Binder design against the endoribonuclease YbeY

The target is the endoribonuclease YbeY from Gammaproteobacteria.

Target sequence: MELQYASTETGLPTYEDIYAWIDTTFNVLNRQGPRIPPRETGPHPGPNHRDSDIELTVRIVDEEEIVHLNGRYRGREGPTNVLSFPYRISDLPGVNLLGDIVVCASVVKREAGVQHKELHGHWAHMIVHGTLHLLGFDHLSEAQGAQMESLETVVLAHLGFSDPY

Starting minibinder sequence: QEDLEEILSEEEEVPEELKYVGAYNYRIGRRAIKKDAIKKLKEAIKKGDKEAIKKVKEKYVKLKEELLDEMLNRKAYSSDGSQ

Backbone model:
């Protein structure tokens, strides 16, 4: 995992926090076993496999950068809390690139305040949500949305956080 | 031998378009593509298999183009919808 701090906000999660949140997401998905809508040829998310190293980037930014990315890659105006950029090419030799997660620190902090959520738990939710997108989950339909929210709730519970929904 | 040195000497610059997102993963992907091409090229040269050399070079170019296109044209997903 590559972590990039590109924000002026304080109280940001540590590398160890983010790594634990992502690792727990992988562990929950492995224990779910049946009927997970995975990436097309998605490898087992395991840090130990030398021939299929899993790589992903987490970048923590402020509003100016995420507004640019939201417009460039989603065609939407304004900021958002998290953007996930899945990598879809599966034929890279010797490496498994999952993609990039970009989180806007000021949006996360503002949302936690407005929604009366603990800031650390809201950060964990954003990272877990972004990770599920990199793994091929989506919320285009009611059924997909319910599945994704259920997984998020399970992962957050394993981490000691309350249900975000 | 000349094919091998051509690949080894190639510059791997990260496009400016990726400065916000994708630069790290692009470098990782390019290094993996190059490493595999060098390995396969050495094997093909050792066997004197000119057709295999040609195919390794074509695959190398194709993978580089596919990686760049993917990084520049990815769809992004958001969790907008929290209250």
């Amino acid at each position: 995992m590559e972590l990039q701090y590109a924000s002026t906000e304080t109280g940001l999660p540590t590398y160890e926090d983010i790594y634990a949140w992502i690792d727990t997401t992988f562990n929950v998905l492995n224990r779910q076993g049946p009927r997970i809508p995975p990436r097309e040829t998605g490898p087992h998310p395991g840090p130990n496999h030398r021939d299929s190293d899993i790589e992903l980037t987490v970048r923590i930014v402020d509003e100016e950068e995420i507004v640019h990315l939201n417009g460039r890659y989603r065609g939407r105006e304004g900021p958002t809390n998290v953007l996930s950029f899945p990598y879809r090419i599966s034929d890279l030799p010797g490496v498994n690139l999952l993609g990039d997660i970009v989180v806007c620190a000021s949006v996360v902090k503002r949302e936690a305040g407005v929604q009366h959520k603990e800031l650390h738990g809201h950060w964990a939710h954003m990272i877990v949500h972004g990770t599920l997108h990199l793994l091929g989950f989506d919320h285009l339909s009611e059924a997909q949305g319910a599945q994704m929210e259920s997984l998020e709730t399970v992962v957050l519970a394993h981490l000691g956080f309350s249900d975000p929904y | 031998q000349e094919d091998l040195e051509e690949i080894l000497s190639e510059e791997e610059e990260v496009p400016e378009e990726l400065k916000y997102v994708g630069a790290y993963n692009y470098r990782i992907g390019r290094r993996a593509i190059k490493k595999d091409a060098i390995k396969k090229l050495k094997e093909a040269i050792k066997k004197g298999d000119k057709e295999a050399i040609k195919k390794v070079k074509e695959k190398y170019v194709k993978l580089k183009e596919e990686l760049l296109d993917e990084m520049l044209n990815r769809k992004a997903y958001s969790s907008d919808g929290s209250q």

Every structure and binding outcome here is a computational prediction, and none comes from an assay.

What happens when the binder changes I to V at position 28 and S to T at position 79?

Prediction: The mutant ranks higher and becomes the parent sequence, the baseline for further changes. V28 still touches target L97. T79 keeps the hydrogen bond to target N81 and contact with H129, and now also rests against N81 and M126. Its extra methyl group may improve the fit, though neither change is tried alone.

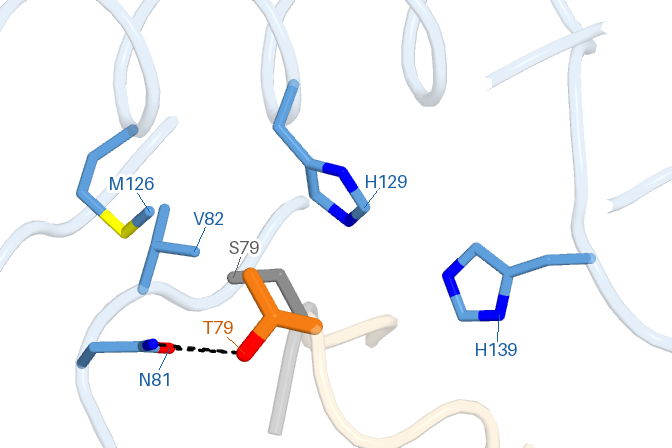
S to T at position 79 near target N81, M126 and H129, with the old side chain gray, the new one orange and target residues blue. Dashes in these pictures mark polar contacts in a single prediction; some don't hold up in repeat predictions, and the text doesn't count them.

What does E to Q at position 70 do?

Prediction: The modelled interaction gets weaker. Binder E70 lies along target Y87, R88 and I89, with a salt bridge to R88 and a hydrogen bond to its backbone. Neutral Q70 merely touches R88, so the likely cost is losing this grip without a replacement.

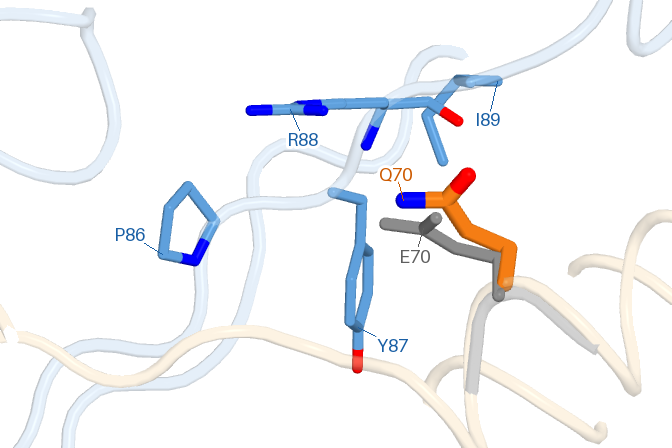
E to Q at position 70, beside target Y87, R88 and I89.

How about N to L at position 25?

Prediction: Predicted affinity rises, and this mutant becomes the parent sequence. In the binder's second helix, N25 hydrogen-bonds to target T57 and the G99 backbone. L25 gives up those bonds and nestles against target E55, L56, L97 and G99. Nonpolar bulk seems to suit this patch of strands better than a small amide.

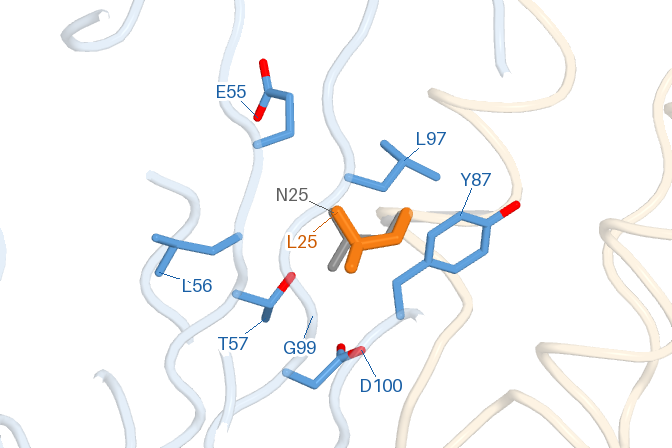
N to L at position 25, among target E55, L56, T57, L97 and G99.

What follows from L to V at position 25, E to L at 70, N to H at 73 and Y to W at 77?

Prediction: This is a poorer predicted binder. The shorter V25 loses target E55 and G99, L70 cannot form a salt bridge with target R88, and H73 drops a backbone hydrogen bond to that arginine. W77 keeps the tyrosine's contacts and adds target L140, but any benefit appears outweighed.

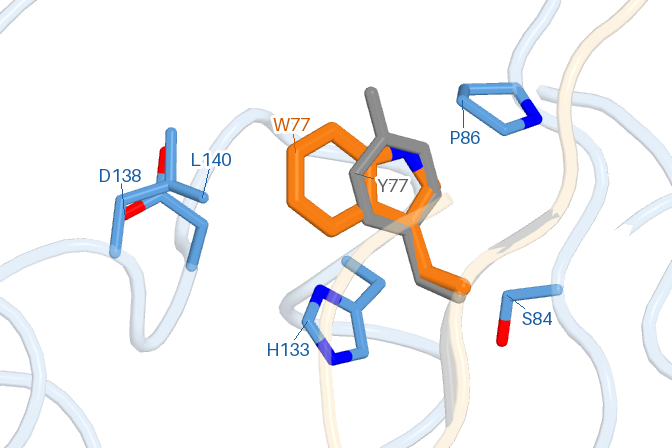
Y to W at position 77, near target S84, P86, H133, D138 and L140.

What if L becomes F at both positions 25 and 67?

Prediction: Predicted affinity falls sharply. F25 trades target E55 and L56 for Y87 and D100, while F67, in the third helix, reaches beyond target Y87 to L92 and L97. The rigid ring at 25 may fit poorly, but this mutant cannot separate the two changes.

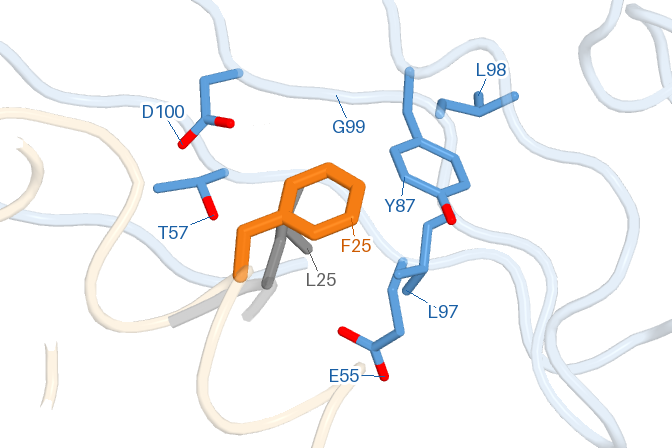
L to F at position 25, near target E55, Y87, L97 and D100.

How does the binder fare with V to L at position 28 and A to Y at 76?

Prediction: It ranks lower. Y76 adds hydrogen bonds to the backbone of target Y73 and R74. However, L28 loses target L97, and binder Y24 lets go of target E55. A disturbed fit along the second helix could cancel the gains in the loop.

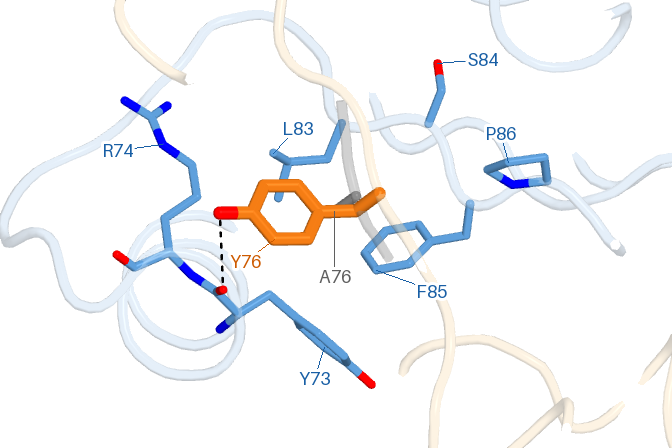
A to Y at position 76, beside target Y73, R74 and F85.

What comes of D to W at position 36, A to L at 76, S to E at 78 and G to R at 81?

Prediction: The mutant is expected to be a much weaker binder. W36 still meets only target P93, and L76 adds target Y73 and L83. E78 and R81 form salt bridges with target R74 and E149, respectively. Yet the hydrogen bonds from binder S78 to target T80, N81 and the V82 backbone vanish, and these may matter more.

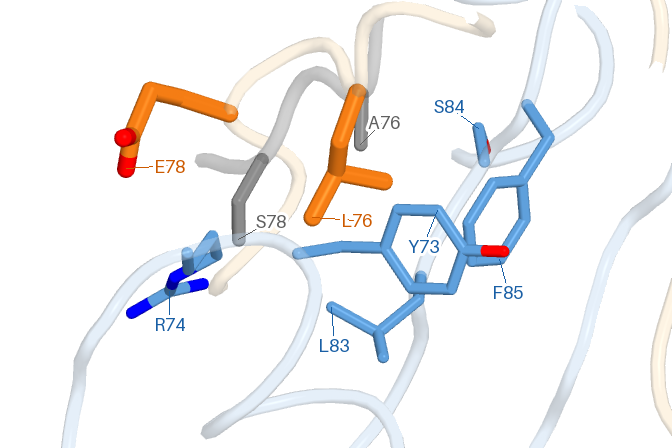
S to E at position 78 and A to L at 76 near target Y73, R74 and F85, with the old binder superimposed on the new pose.

What about E to R at position 17, Y to R at 24, L to F at 67 and A to Q at 76?

Prediction: The modelled interaction weakens. R24 forms salt bridges with target E2 and E55, the backbone of R17 bonds to target Y73, and F67 and Q76 broaden their contacts. Meanwhile binder Y20 loses target R59 and E65, and binder L25 loses target L56. Those losses may offset the new charge pairs.

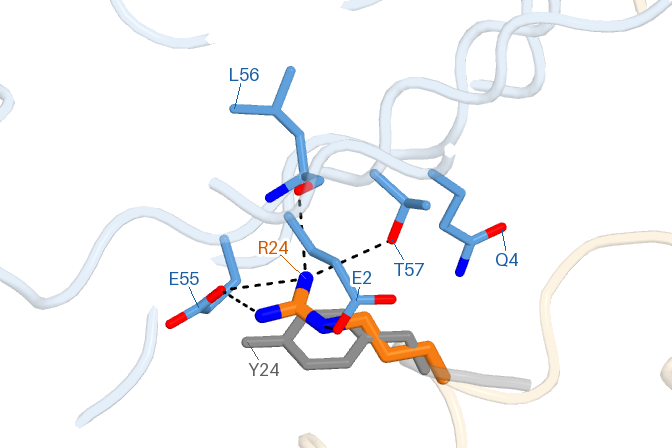
Y to R at position 24, facing target E2, E55, L56 and T57.

What is the effect of L to A at position 25, L to S at 67, M to F at 71 and N to K at 73?

Prediction: The mutant ranks far lower. A25 retains only target L97, S67 hardly reaches target Y87, and K73 has no stable partner. F71 touches Y87 just as the methionine does. Shrinking two leucines plausibly leaves the helices loosely seated.

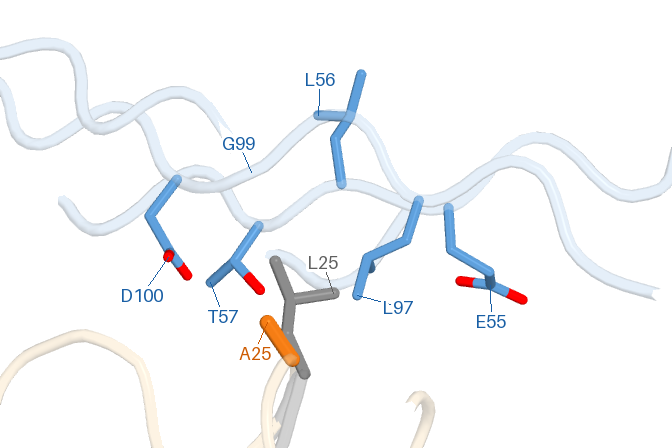
L to A at position 25, near target E55, L56, L97 and G99.

And M to L at position 71 with G to S at 81?

Prediction: Predicted affinity is about the same, so the parent sequence stays. L71 preserves the nonpolar contact with target Y87. Binder G81 only grazes target H139 and S81 makes no lasting contact, so little seems to be at stake there.

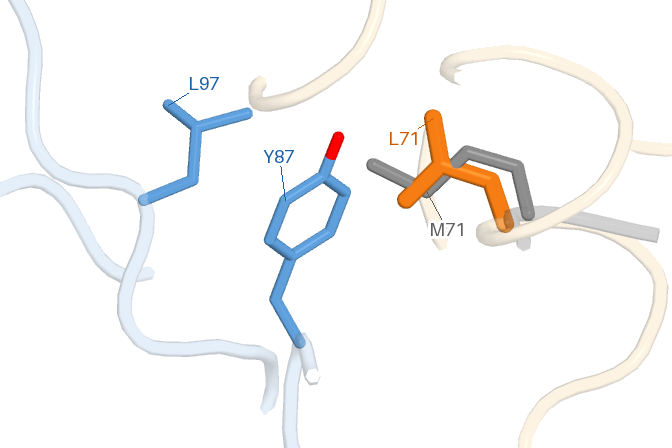
M to L at position 71, beside target Y87 and L97.

What does L to F at position 67 do alone?

Prediction: The ranking is essentially unchanged, and the change is not kept. F67 adds target L92 and L97, while binder N73 loses its backbone bond to target R88. This neutral result suggests that the steep drop with phenylalanine at both 25 and 67 comes from F25, or from combining the rings.

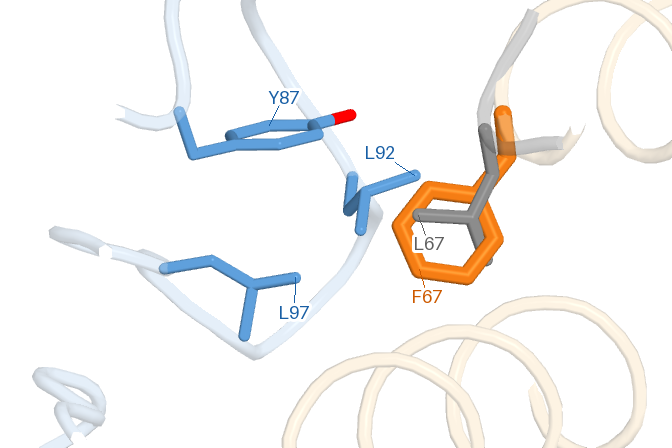
L to F at position 67, near target Y87, L92 and L97.

What happens with I to E at position 33, L to F at 67, L to F at 72 and Q to M at 83?

Prediction: This is a far poorer predicted binder. E33 puts a charge against nonpolar target L92, and M83 loses the glutamine's hydrogen bonds to the backbone of target H139 and L140. Either could hurt. F67 makes no consistent contact here, while F72 keeps the backbone bond to target R72.

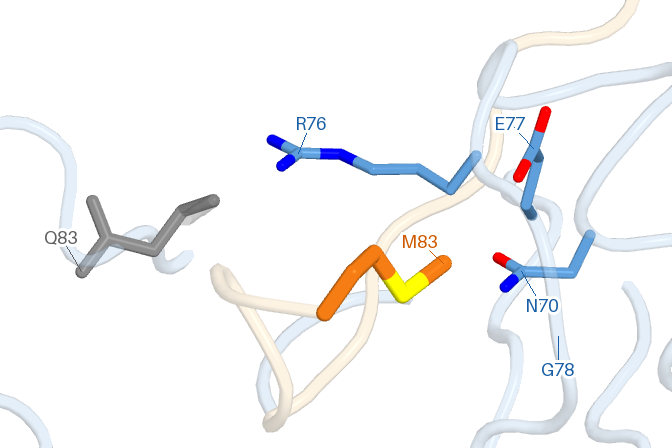
Q to M at position 83, with target N70, R76, E77 and G78 drawn and the old binder superimposed on the new pose.

How do Y to E at position 20 and Y to H at 24 compare with the parent sequence?

Prediction: The mutant ranks about level and is set aside. E20 gains a hydrogen bond to target H68 but loses R59 and E65. H24 keeps target E2 and releases E55. Neither tyrosine appears essential.

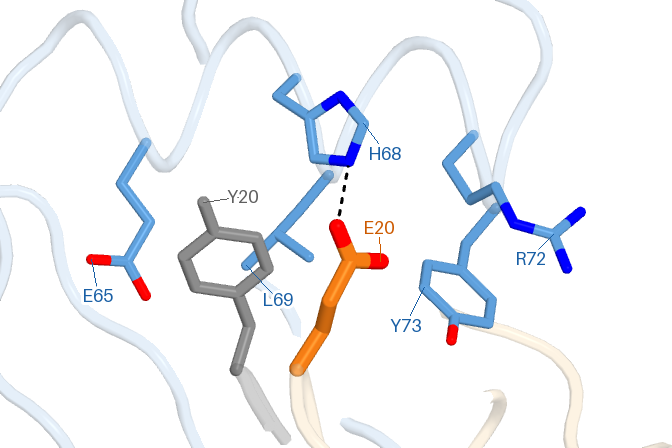
Y to E at position 20, near target E65, H68 and R72.

What results from L to Y at position 63, L to E at 67, A to L at 76 and D to L at 80?

Prediction: The modelled interaction gets much weaker. The binder shifts position, with Y63 against target D91, L92 and P93 and L76 adding target Y73. E67 all but loses target Y87, and L80 swaps salt bridges with target R74 and R76 for contacts with H125, M126 and H129. With the whole pose moving, no single change can be blamed.

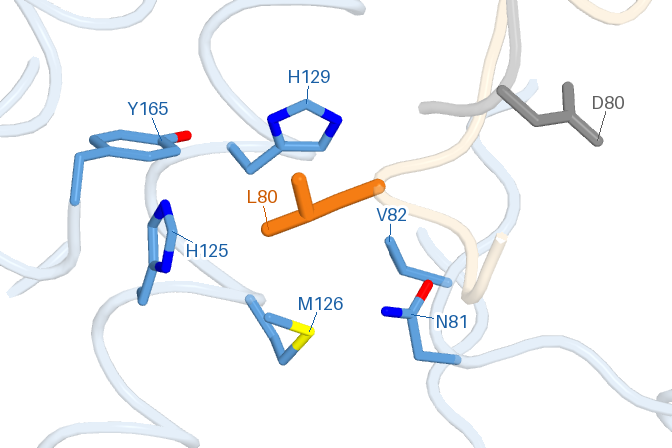
D to L at position 80 near target N81, H125, M126 and H129, with the old binder superimposed on the new pose.

What about Y to W at position 24, I to M at 33, E to Q at 66 and R to A at 74?

Prediction: Predicted affinity holds about steady, and the parent sequence remains. A74 loses the salt bridge with target D100 and contacts with Y73 and F85. W24 adds target T57, M33 stays against target L92, and Q66 removes a negative charge near target D91. Gains and losses may balance.

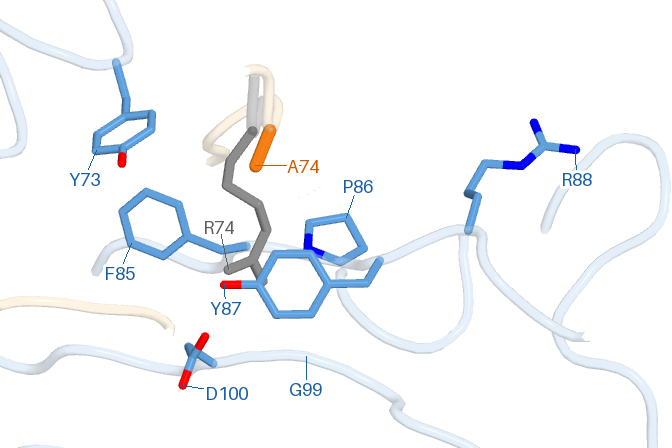
R to A at position 74, near target Y73, F85, Y87 and D100.

How does Y to R at position 24 fare alongside V to E at 28?

Prediction: The mutant is expected to be a weaker binder. R24 again pairs with target E2 and E55, but binder L25 loses E55 and L56. E28 brings a carboxylate against nonpolar target L97, probably a poor match, though the changes are not separated.

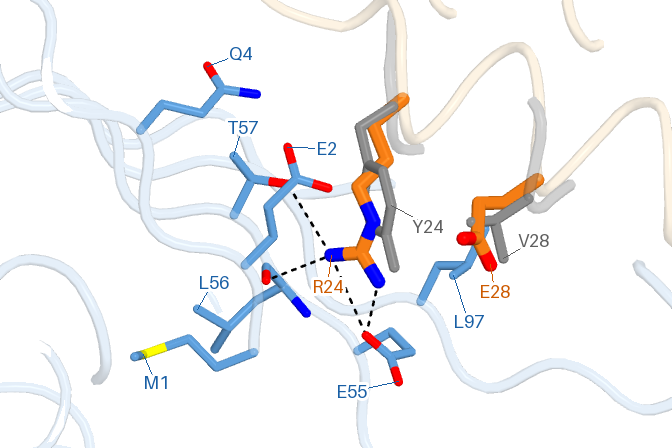
Y to R at position 24 and V to E at 28, near target E2, E55 and L97.

What happens with Y to E at position 20, Y to H at 24, E to R at 70 and G to S at 81?

Prediction: The mutant ranks higher and becomes the parent sequence. R70 keeps target I89 and forms a salt bridge with target D91, in place of the glutamate's bridge to R88. E20 now pairs with target R72 and hydrogen-bonds to H68 and Y73. H24 touches only target E2, and S81 has no stable partner. The other three changes appear in earlier neutral mutants, which points to R70, although it may depend on their presence.

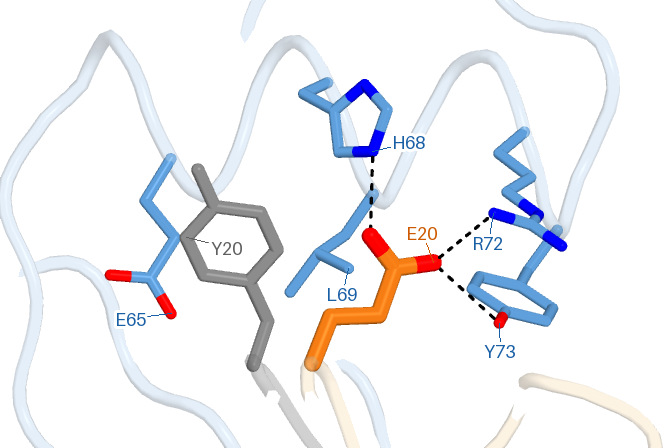
Y to E at position 20, among target H68, L69, R72 and Y73.

This last mutant is the best overall and a far better predicted binder than the start, with a confidently modelled interface. It carries E20, H24, L25, V28, R70, T79 and S81.

Final sequence: QEDLEEILSEEEEVPEELKEVGAHLYRVGRRAIKKDAIKKLKEAIKKGDKEAIKKVKEKYVKLKEELLDRMLNRKAYSTDSSQ

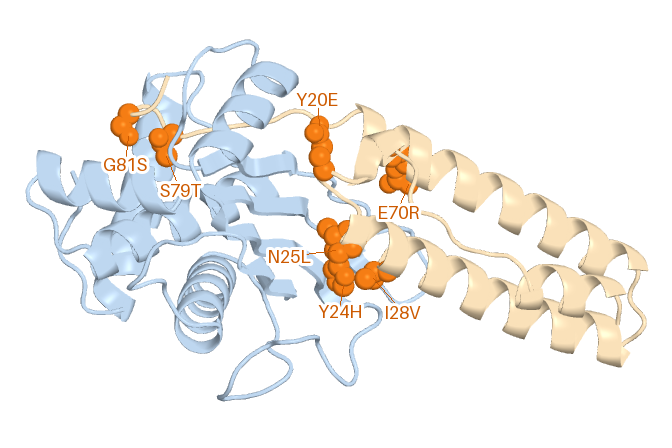
The final complex, with the target pale blue, the binder pale orange and side chains that differ from the start as orange spheres.

The predictions favor medium-sized nonpolar side chains against the target's strands: leucine at binder position 25, the only gain traced to a single change, and valine at 28. Binder V21 and G22 stay beside target D100, and a nonpolar residue at 33 suits target L92. Charges are favored where they find partners, as with binder E20 at target R72 and binder R70 at target D91. In the binder's final loop, the favored set is small A76, Y77 bonded backbone to backbone with target S84, and hydroxyl-bearing S78 and T79 near target T80 to V82.

The predictions argue against glutamine at binder position 70 and, less firmly because the changes come in groups, against smaller or aromatic residues at 25, larger ones at 76, acids at 28, 33, 67 or 78, and leucine at 80. Extra contacts alone do not ensure a stronger predicted binder.